Biochemist: The target is the exonuclease domain of ISG20L2: PRKMVAIDCEMVGTGPKGHVSSLARCSIVNYNGDVLYDEYILPPCHIVDYRTRWSGIRKQHMVNATPFKIARGQILKILTGKIVVGHAIHNDFKALQYFHPKSLTRDTSHIPPLNRKADCPENATMSLKHLTKKLLNRDIQVGKSGHSSVEDAQATMELYKLVEVEWEEHLARNPP

The starting antibody Fv, numbered sequentially along each chain, is: VH: QVQLVQSGAEVKKPGASVKVSCKASGYTFTSYYMHWVRQAPGQGLEWVGWINPYSGDTFYAQKFRGRVTMTRDTSISTAYMELSRLRSDDTAVYYCARSGTYYYDSGPRFDPWGRGTLVTVSS VL: QAVLTQPPSVSGAPGQRVTISCTGSSSDIGAGYDVHWYQQLPGTAPKLLIYDNSNRPSGVPDRFSGSKSGTSASLAITGLQAEDEADYYCQSYDSSLEGWVFGGGTQLTVL

Here is the predicted structure of the unmutated complex.
């Protein structure tokens, strides 16, 4: 069977007034939650807003950060041919300037059976923090120093495993 | 209905620049990528690059980097492709084509296409 | 040159079945990216014929069909008709080239 990975990214603000989201950290974990990739990434544009309260990114992280073009190449090599799991994953792919095949993409923010397990409306978009607390009895994104993309990627993989058999069967019968 | 209307044919000399327009109608312009694809006479299709009309972000095929600039004007739902330092082998029909911006939208297929703009580069 | 490989030409008589192959690599079709097919009649822009490997847009006859396996895709045309004489292009995305890629095109001649 195809290998499966989970991805999570942290963004900083670039462009006018810092409103454009640009990739500044990316973490990828395997099925067992082992870290395959975790790098701070230097955006190709001036950083206007580090968004540290949410991103965890500080100026010091950028000093030796991997340039975007290089990091993107490394990340894409890992993702190619694999099932990629994420939460609101379109934002991660947008920041990577990358299209992953629909048939190999799993978005935990859009899986009705997962919402059902959490006693949430099937079509609601629930936060990763909420689902993780409800279904894994874990608090993530705790504190004032920003999110950990490693922690978030690991949580995302664990959430997907809760519905993996059902959802993979569903997608086989209903190809995207 | 969904339409892409392109500017008329151009004749240019080597070393000049050309700017081709593509006016979109019948859909929300900023919700889809706009691509440019060219076809030299008797040849196949060659992808030039894309622009995201919402953000203005662009990505160019390596062959064209440094010579192509894609822009848009969201107030008139129009995308532009400018190719500089023209050579005779840039003679081609240049098409605009729409695609989805994310895998859960319309996907990466090109639909519709403009009718094409012939750019002839000759001395 | 074309990233996806197609035969330069195929031919068939009216009523026959023809197939057009499209062979890619581990970074495009083999990576799981969908294949789309375009028909280009002489002097016209390409038109979407098959999308997402096997789906037909409204207005495309069911005698056109597509499939994908491994690193290759195939377009089949049954009940061949004179108006099918055109150039056919496959298209996918290639992660190593970071862009959309086309086959070199196949000229279909109806005898």

Structural biologist: All structures and mutation effects here are inferred from computed models rather than measured.

Biochemist: Does heavy-chain S55E + light-chain A31L leave binding intact?

Structural biologist: The starting design has no reliable pose, so neither old residue has assignable contacts. The mutant is predicted to fare just as poorly and also fails to settle. The start remains the working design.

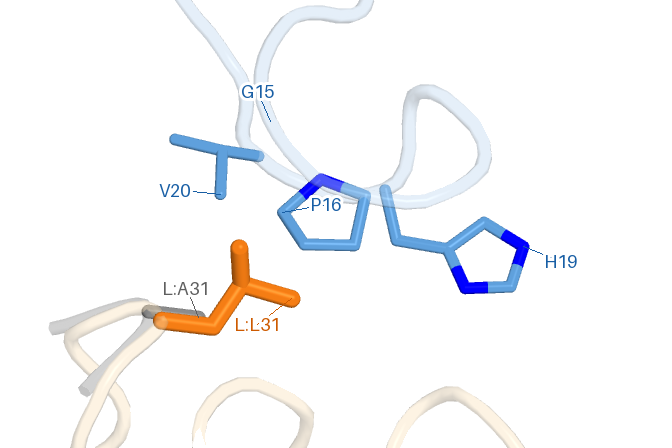
Light-chain A31L, with the old binder overlaid on the new pose, shows the old side chain in gray, the new in orange, and target Gly15, Pro16, His19 and Val20 in blue. In every panel, a dashed line is a polar contact in that particular model; the text counts only contacts that most of the models share.

Biochemist: Verdict on heavy-chain S31A + S55T + D57F + T58E, from that same unplaced start?

Structural biologist: Highly beneficial in the model, and this becomes the working design. Heavy-chain Phe57 lies against target Phe68, Lys69 and Arg72, while heavy-chain Glu58 forms a salt bridge with that lysine. Heavy-chain Thr55 meets target Cys45, and heavy-chain Ala31 has no lasting partner. Nonpolar packing beside a charge pair plausibly anchors the loop, though no single mutation can take the credit.

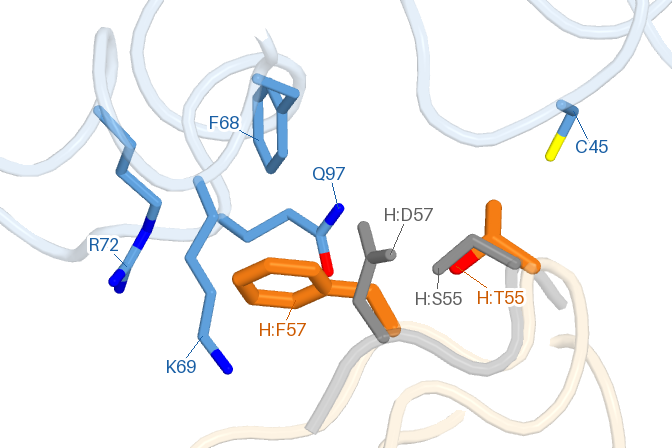
Heavy-chain D57F + S55T appear with target Cys45, Phe68, Lys69 and Arg72, the old binder overlaid on the new pose.

Biochemist: Heavy-chain F57D + E58T reverts the two residues at target Lys69, and light-chain A31L replaces an alanine grazing target Arg2, Pro101 and Leu104. Your call on all three together: keep, cut, or indifferent?

Structural biologist: Cut; predicted binding worsens. Heavy-chain Asp57 hydrogen-bonds to target Gln97, heavy-chain Thr58 loses contact, and light-chain Leu31 meets target Thr80. New contacts elsewhere apparently cannot replace the lost packing and salt bridge.

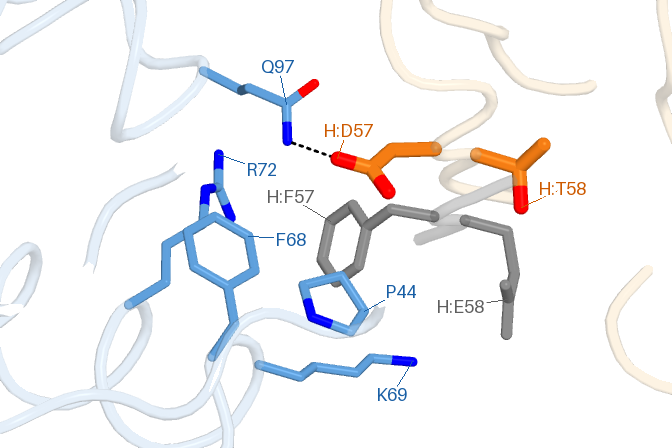
Heavy-chain F57D + E58T are shown with target Phe68, Lys69, Arg72 and Gln97.

Biochemist: Is heavy-chain A31S + S106K + light-chain A31L bad news? Of the old residues, only the light-chain alanine keeps even a faint hold on the target.

Structural biologist: No, the prediction is neither good nor bad, so the working design stays. Light-chain Leu31 rests against target Gly81 and Leu104. Both heavy-chain positions still lack steady partners, which may explain their tolerance.

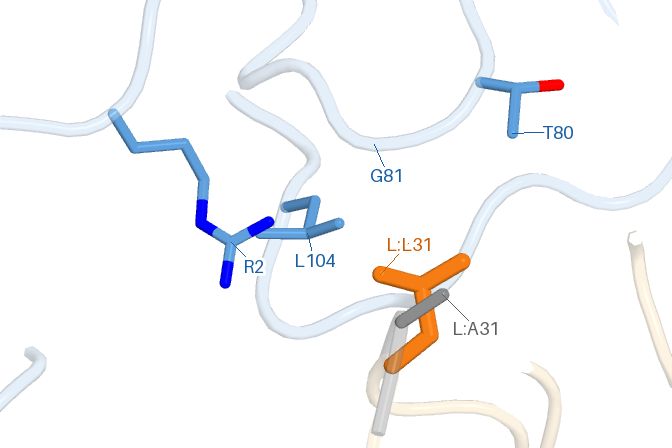
Light-chain A31L is shown with target Arg2, Thr80, Gly81 and Leu104.

Biochemist: Evaluate heavy-chain Y33L + F59Y against the working design. The tyrosine sits against target Gln97, and the phenylalanine brushes target Lys69 and Arg72.

Structural biologist: It is predicted to underperform. Heavy-chain Leu33 makes no stable contact, heavy-chain Tyr59 only skims target Arg72, and the pose moves, taking heavy-chain Trp50 and Asn52 off target Gln97. Losing the ring at position 33 may be responsible, but the mutations aren't separated.

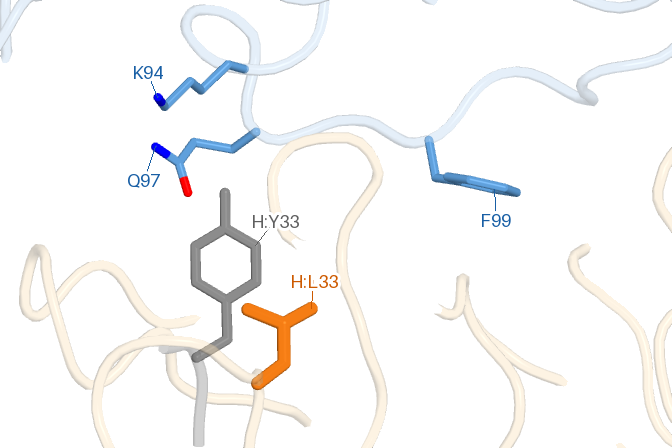
Heavy-chain Y33L is shown with target Lys94, Gln97 and Phe99.

Biochemist: Heavy-chain W50D + F57T replaces the rings against target Gln97 and the target's Phe68 patch. Better binder, worse binder, or equivalent?

Structural biologist: A far worse binder, by prediction, with no dependable pose left. Small polar side chains probably cannot supply the packing those two aromatics provide.

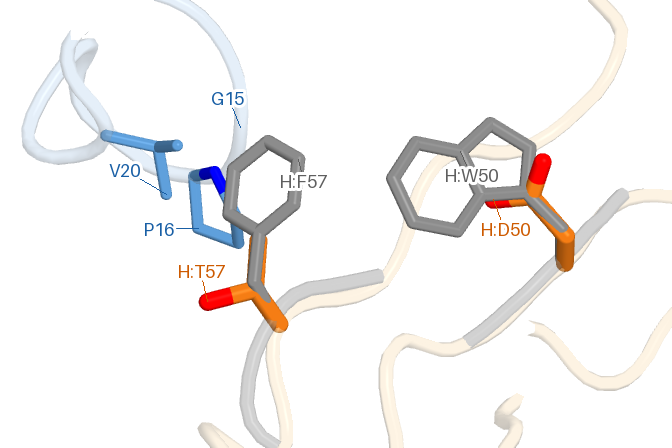
Heavy-chain W50D + F57T appear with target Gly15, Pro16 and Val20, the old binder overlaid on the new pose.

Biochemist: Light-chain A31L + D52E changes that grazing alanine and an aspartate salt-bridged to target Lys102. Does it leave binding intact?

Structural biologist: Yes, and predicted binding improves slightly, so both join the working design. Light-chain Glu52 keeps the bridge, and light-chain Leu31 adds glancing contacts with target Thr80 and Gly81. Extra reach may help at either site, although the earlier mutants carrying this leucine show no gain.

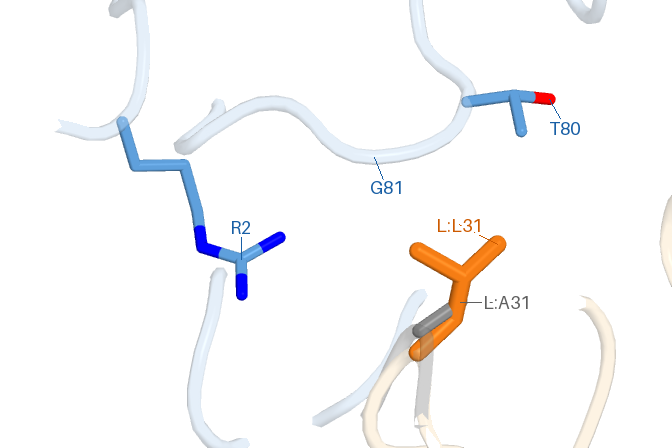
Light-chain A31L is shown with target Arg2, Thr80 and Gly81.

Biochemist: Verdict on heavy-chain Y33F + F57L? Both old residues now touch target Gln97, and the phenylalanine still covers target Phe68, Lys69 and Arg72.

Structural biologist: Neutral in the model, and not adopted. Heavy-chain Phe33 stays on target Gln97, suggesting the hydroxyl is dispensable. Heavy-chain Leu57 nestles against target Pro44 and Phe68, so a nonpolar side chain without a ring seems sufficient there.

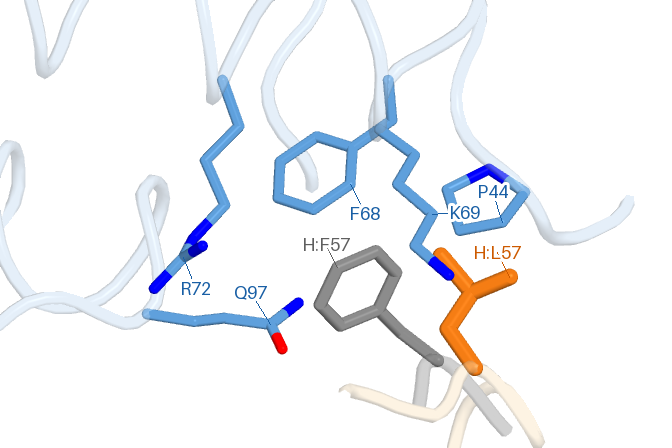
Heavy-chain F57L is shown with target Pro44, Phe68, Lys69, Arg72 and Gln97.

Biochemist: Light-chain D34E alters another aspartate paired with target Lys102. Keep, cut, or indifferent?

Structural biologist: Indifferent; computed binding is flat, and the aspartate stays. Light-chain Glu34 leans on that lysine and hydrogen-bonds to its backbone, apparently an even trade for the salt bridge.

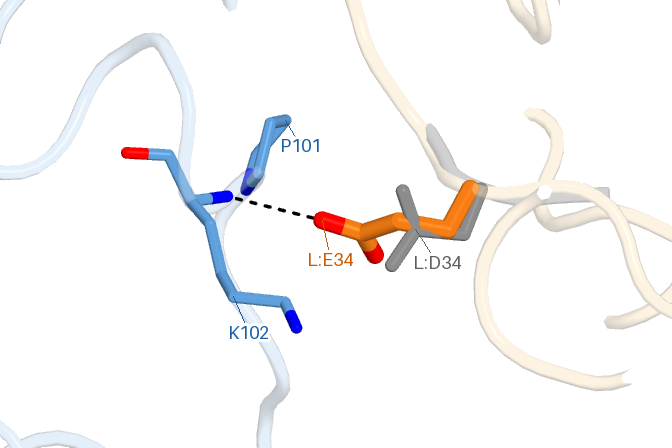
Light-chain D34E is shown with target Pro101 and Lys102.

Biochemist: Is heavy-chain F57L + light-chain D34E + N55E bad news? The first two old residues hold the target's Phe68 patch and Lys102, while light-chain Asn55 has no regular partner.

Structural biologist: No, the prediction is slightly good news, and this becomes the working design. Heavy-chain Leu57 touches target Phe68, light-chain Glu34 bonds to the backbone of target Lys102, and heavy-chain Tyr33 and Trp50 gain packing against target Phe99. Light-chain Glu55 remains unengaged. Better seating around Phe99 could explain the gain, but the contacts don't say which mutation causes it.

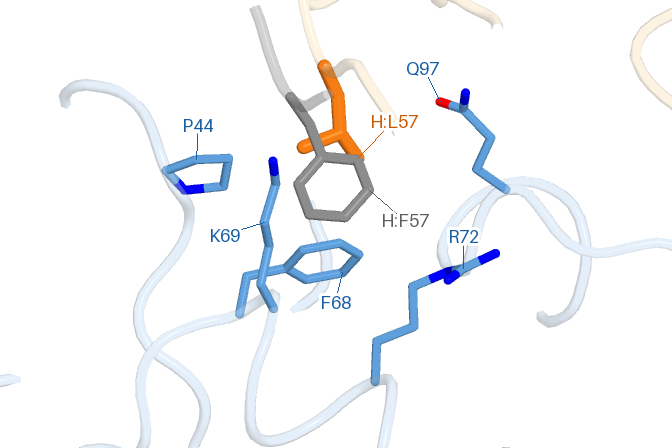
Heavy-chain F57L appears with target Pro44, Phe68, Lys69, Arg72 and Gln97.

Biochemist: How does light-chain L31V + E52D compare with the working design? The leucine skims the target around Arg2 and Thr80, and the glutamate pairs with target Lys102.

Structural biologist: It is expected to match it, so nothing changes. The backbone of light-chain Val31 hydrogen-bonds to target Arg2, and light-chain Asp52 retains the salt bridge. Either acid seems able to reach the lysine.

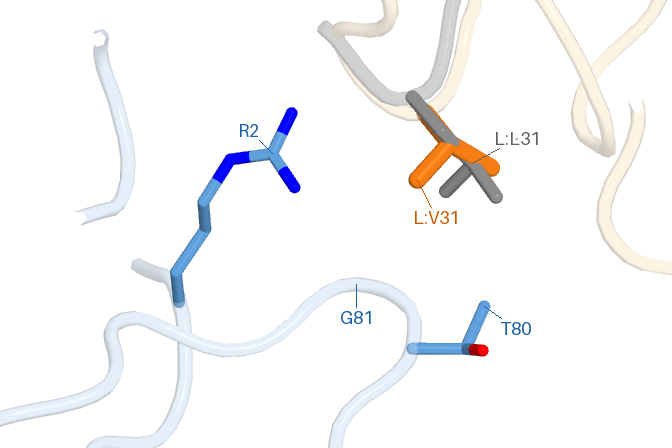
Light-chain L31V is shown with target Arg2, Thr80 and Gly81.

Biochemist: In heavy-chain A31S + Y33F + light-chain D28N, only the old tyrosine engages the target, at Gln97 and Phe99. Better, worse, or equivalent?

Structural biologist: Equivalent as modelled, and not carried forward. Heavy-chain Phe33 keeps only target Gln97, and the other two remain free. Heavy-chain Glu58 loses its salt bridge, perhaps offset by new hydrogen bonds from heavy-chain Asn52 and Tyr54.

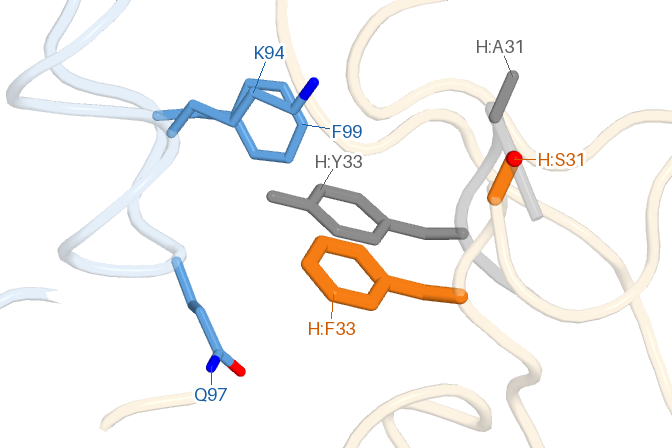
Heavy-chain A31S + Y33F are shown with target Lys94, Gln97 and Phe99.

Biochemist: Does light-chain Y33R leave binding intact? This tyrosine hydrogen-bonds to target Tyr98 and lies against both it and target Pro101.

Structural biologist: No, it severely impairs predicted binding, and no credible pose remains. A flexible, charged arginine probably cannot reproduce the ring's fit, and nearby target Lys102 may repel it.

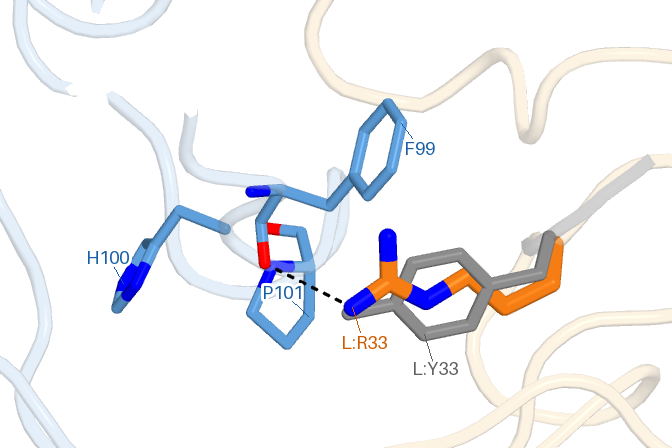
Light-chain Y33R appears with target Phe99, His100 and Pro101, the old binder overlaid on the new pose.

Biochemist: Verdict on heavy-chain A31S + Y33F + S106Q? Again, only the tyrosine has steady partners, target Gln97 and Phe99.

Structural biologist: Neutral by prediction, so the working design stands. Heavy-chain Phe33 preserves both contacts, while heavy-chain Ser31 and Gln106 find none that last. The ring again seems to matter more than its hydroxyl.

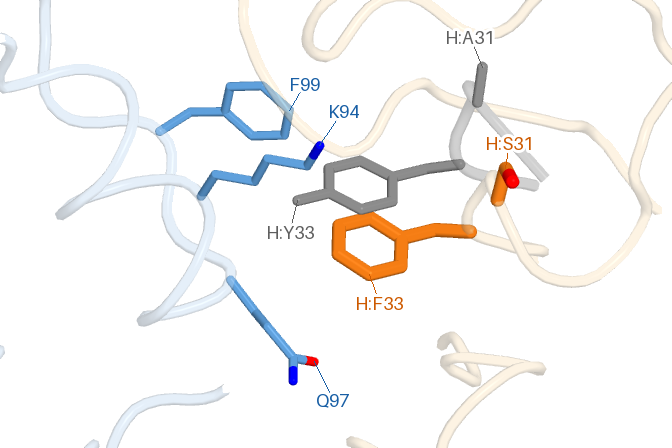
Heavy-chain A31S + Y33F appear with target Lys94, Gln97 and Phe99.

Biochemist: Which design is best overall?

Structural biologist: The one carrying heavy-chain S31A + S55T + D57L + T58E and light-chain A31L + D34E + D52E + N55E. It has a confident modelled interface and is predicted to bind far better than the start: VH: QVQLVQSGAEVKKPGASVKVSCKASGYTFTAYYMHWVRQAPGQGLEWVGWINPYTGLEFYAQKFRGRVTMTRDTSISTAYMELSRLRSDDTAVYYCARSGTYYYDSGPRFDPWGRGTLVTVSS VL: QAVLTQPPSVSGAPGQRVTISCTGSSSDIGLGYEVHWYQQLPGTAPKLLIYENSERPSGVPDRFSGSKSGTSASLAITGLQAEDEADYYCQSYDSSLEGWVFGGGTQLTVL

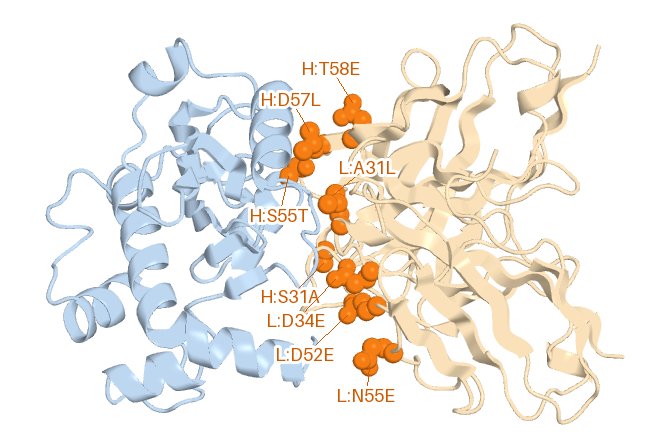
The final complex shows the target in pale blue and the binder in pale orange, with side chains that differ from the start as orange spheres.

Biochemist: What does this target want from a binder?

Structural biologist: The predictions favor rings around the target's loop from Gln97 to Lys102. Heavy-chain Tyr33, Trp50, Tyr103 and Pro108 and light-chain Trp100 surround target Phe99, while light-chain Tyr33 holds target Tyr98 and Pro101. Heavy-chain Tyr102 and Tyr104 cover target His90, and heavy-chain Tyr54 meets target His19 and Val20, though no mutant tests those three.

They also favor phenylalanine or leucine at heavy-chain 57 against target Phe68, glutamate at heavy-chain 58 facing target Lys69, and either acid at light-chain 34 and 52 beside target Lys102. Heavy-chain 33 accepts phenylalanine, and heavy-chain 31 and 106 tolerate the changes tried.

They argue most directly against arginine at light-chain 33. They also disfavor leucine at heavy-chain 33 and small polar residues at heavy-chain 50 and 57, though that evidence comes from combined mutations.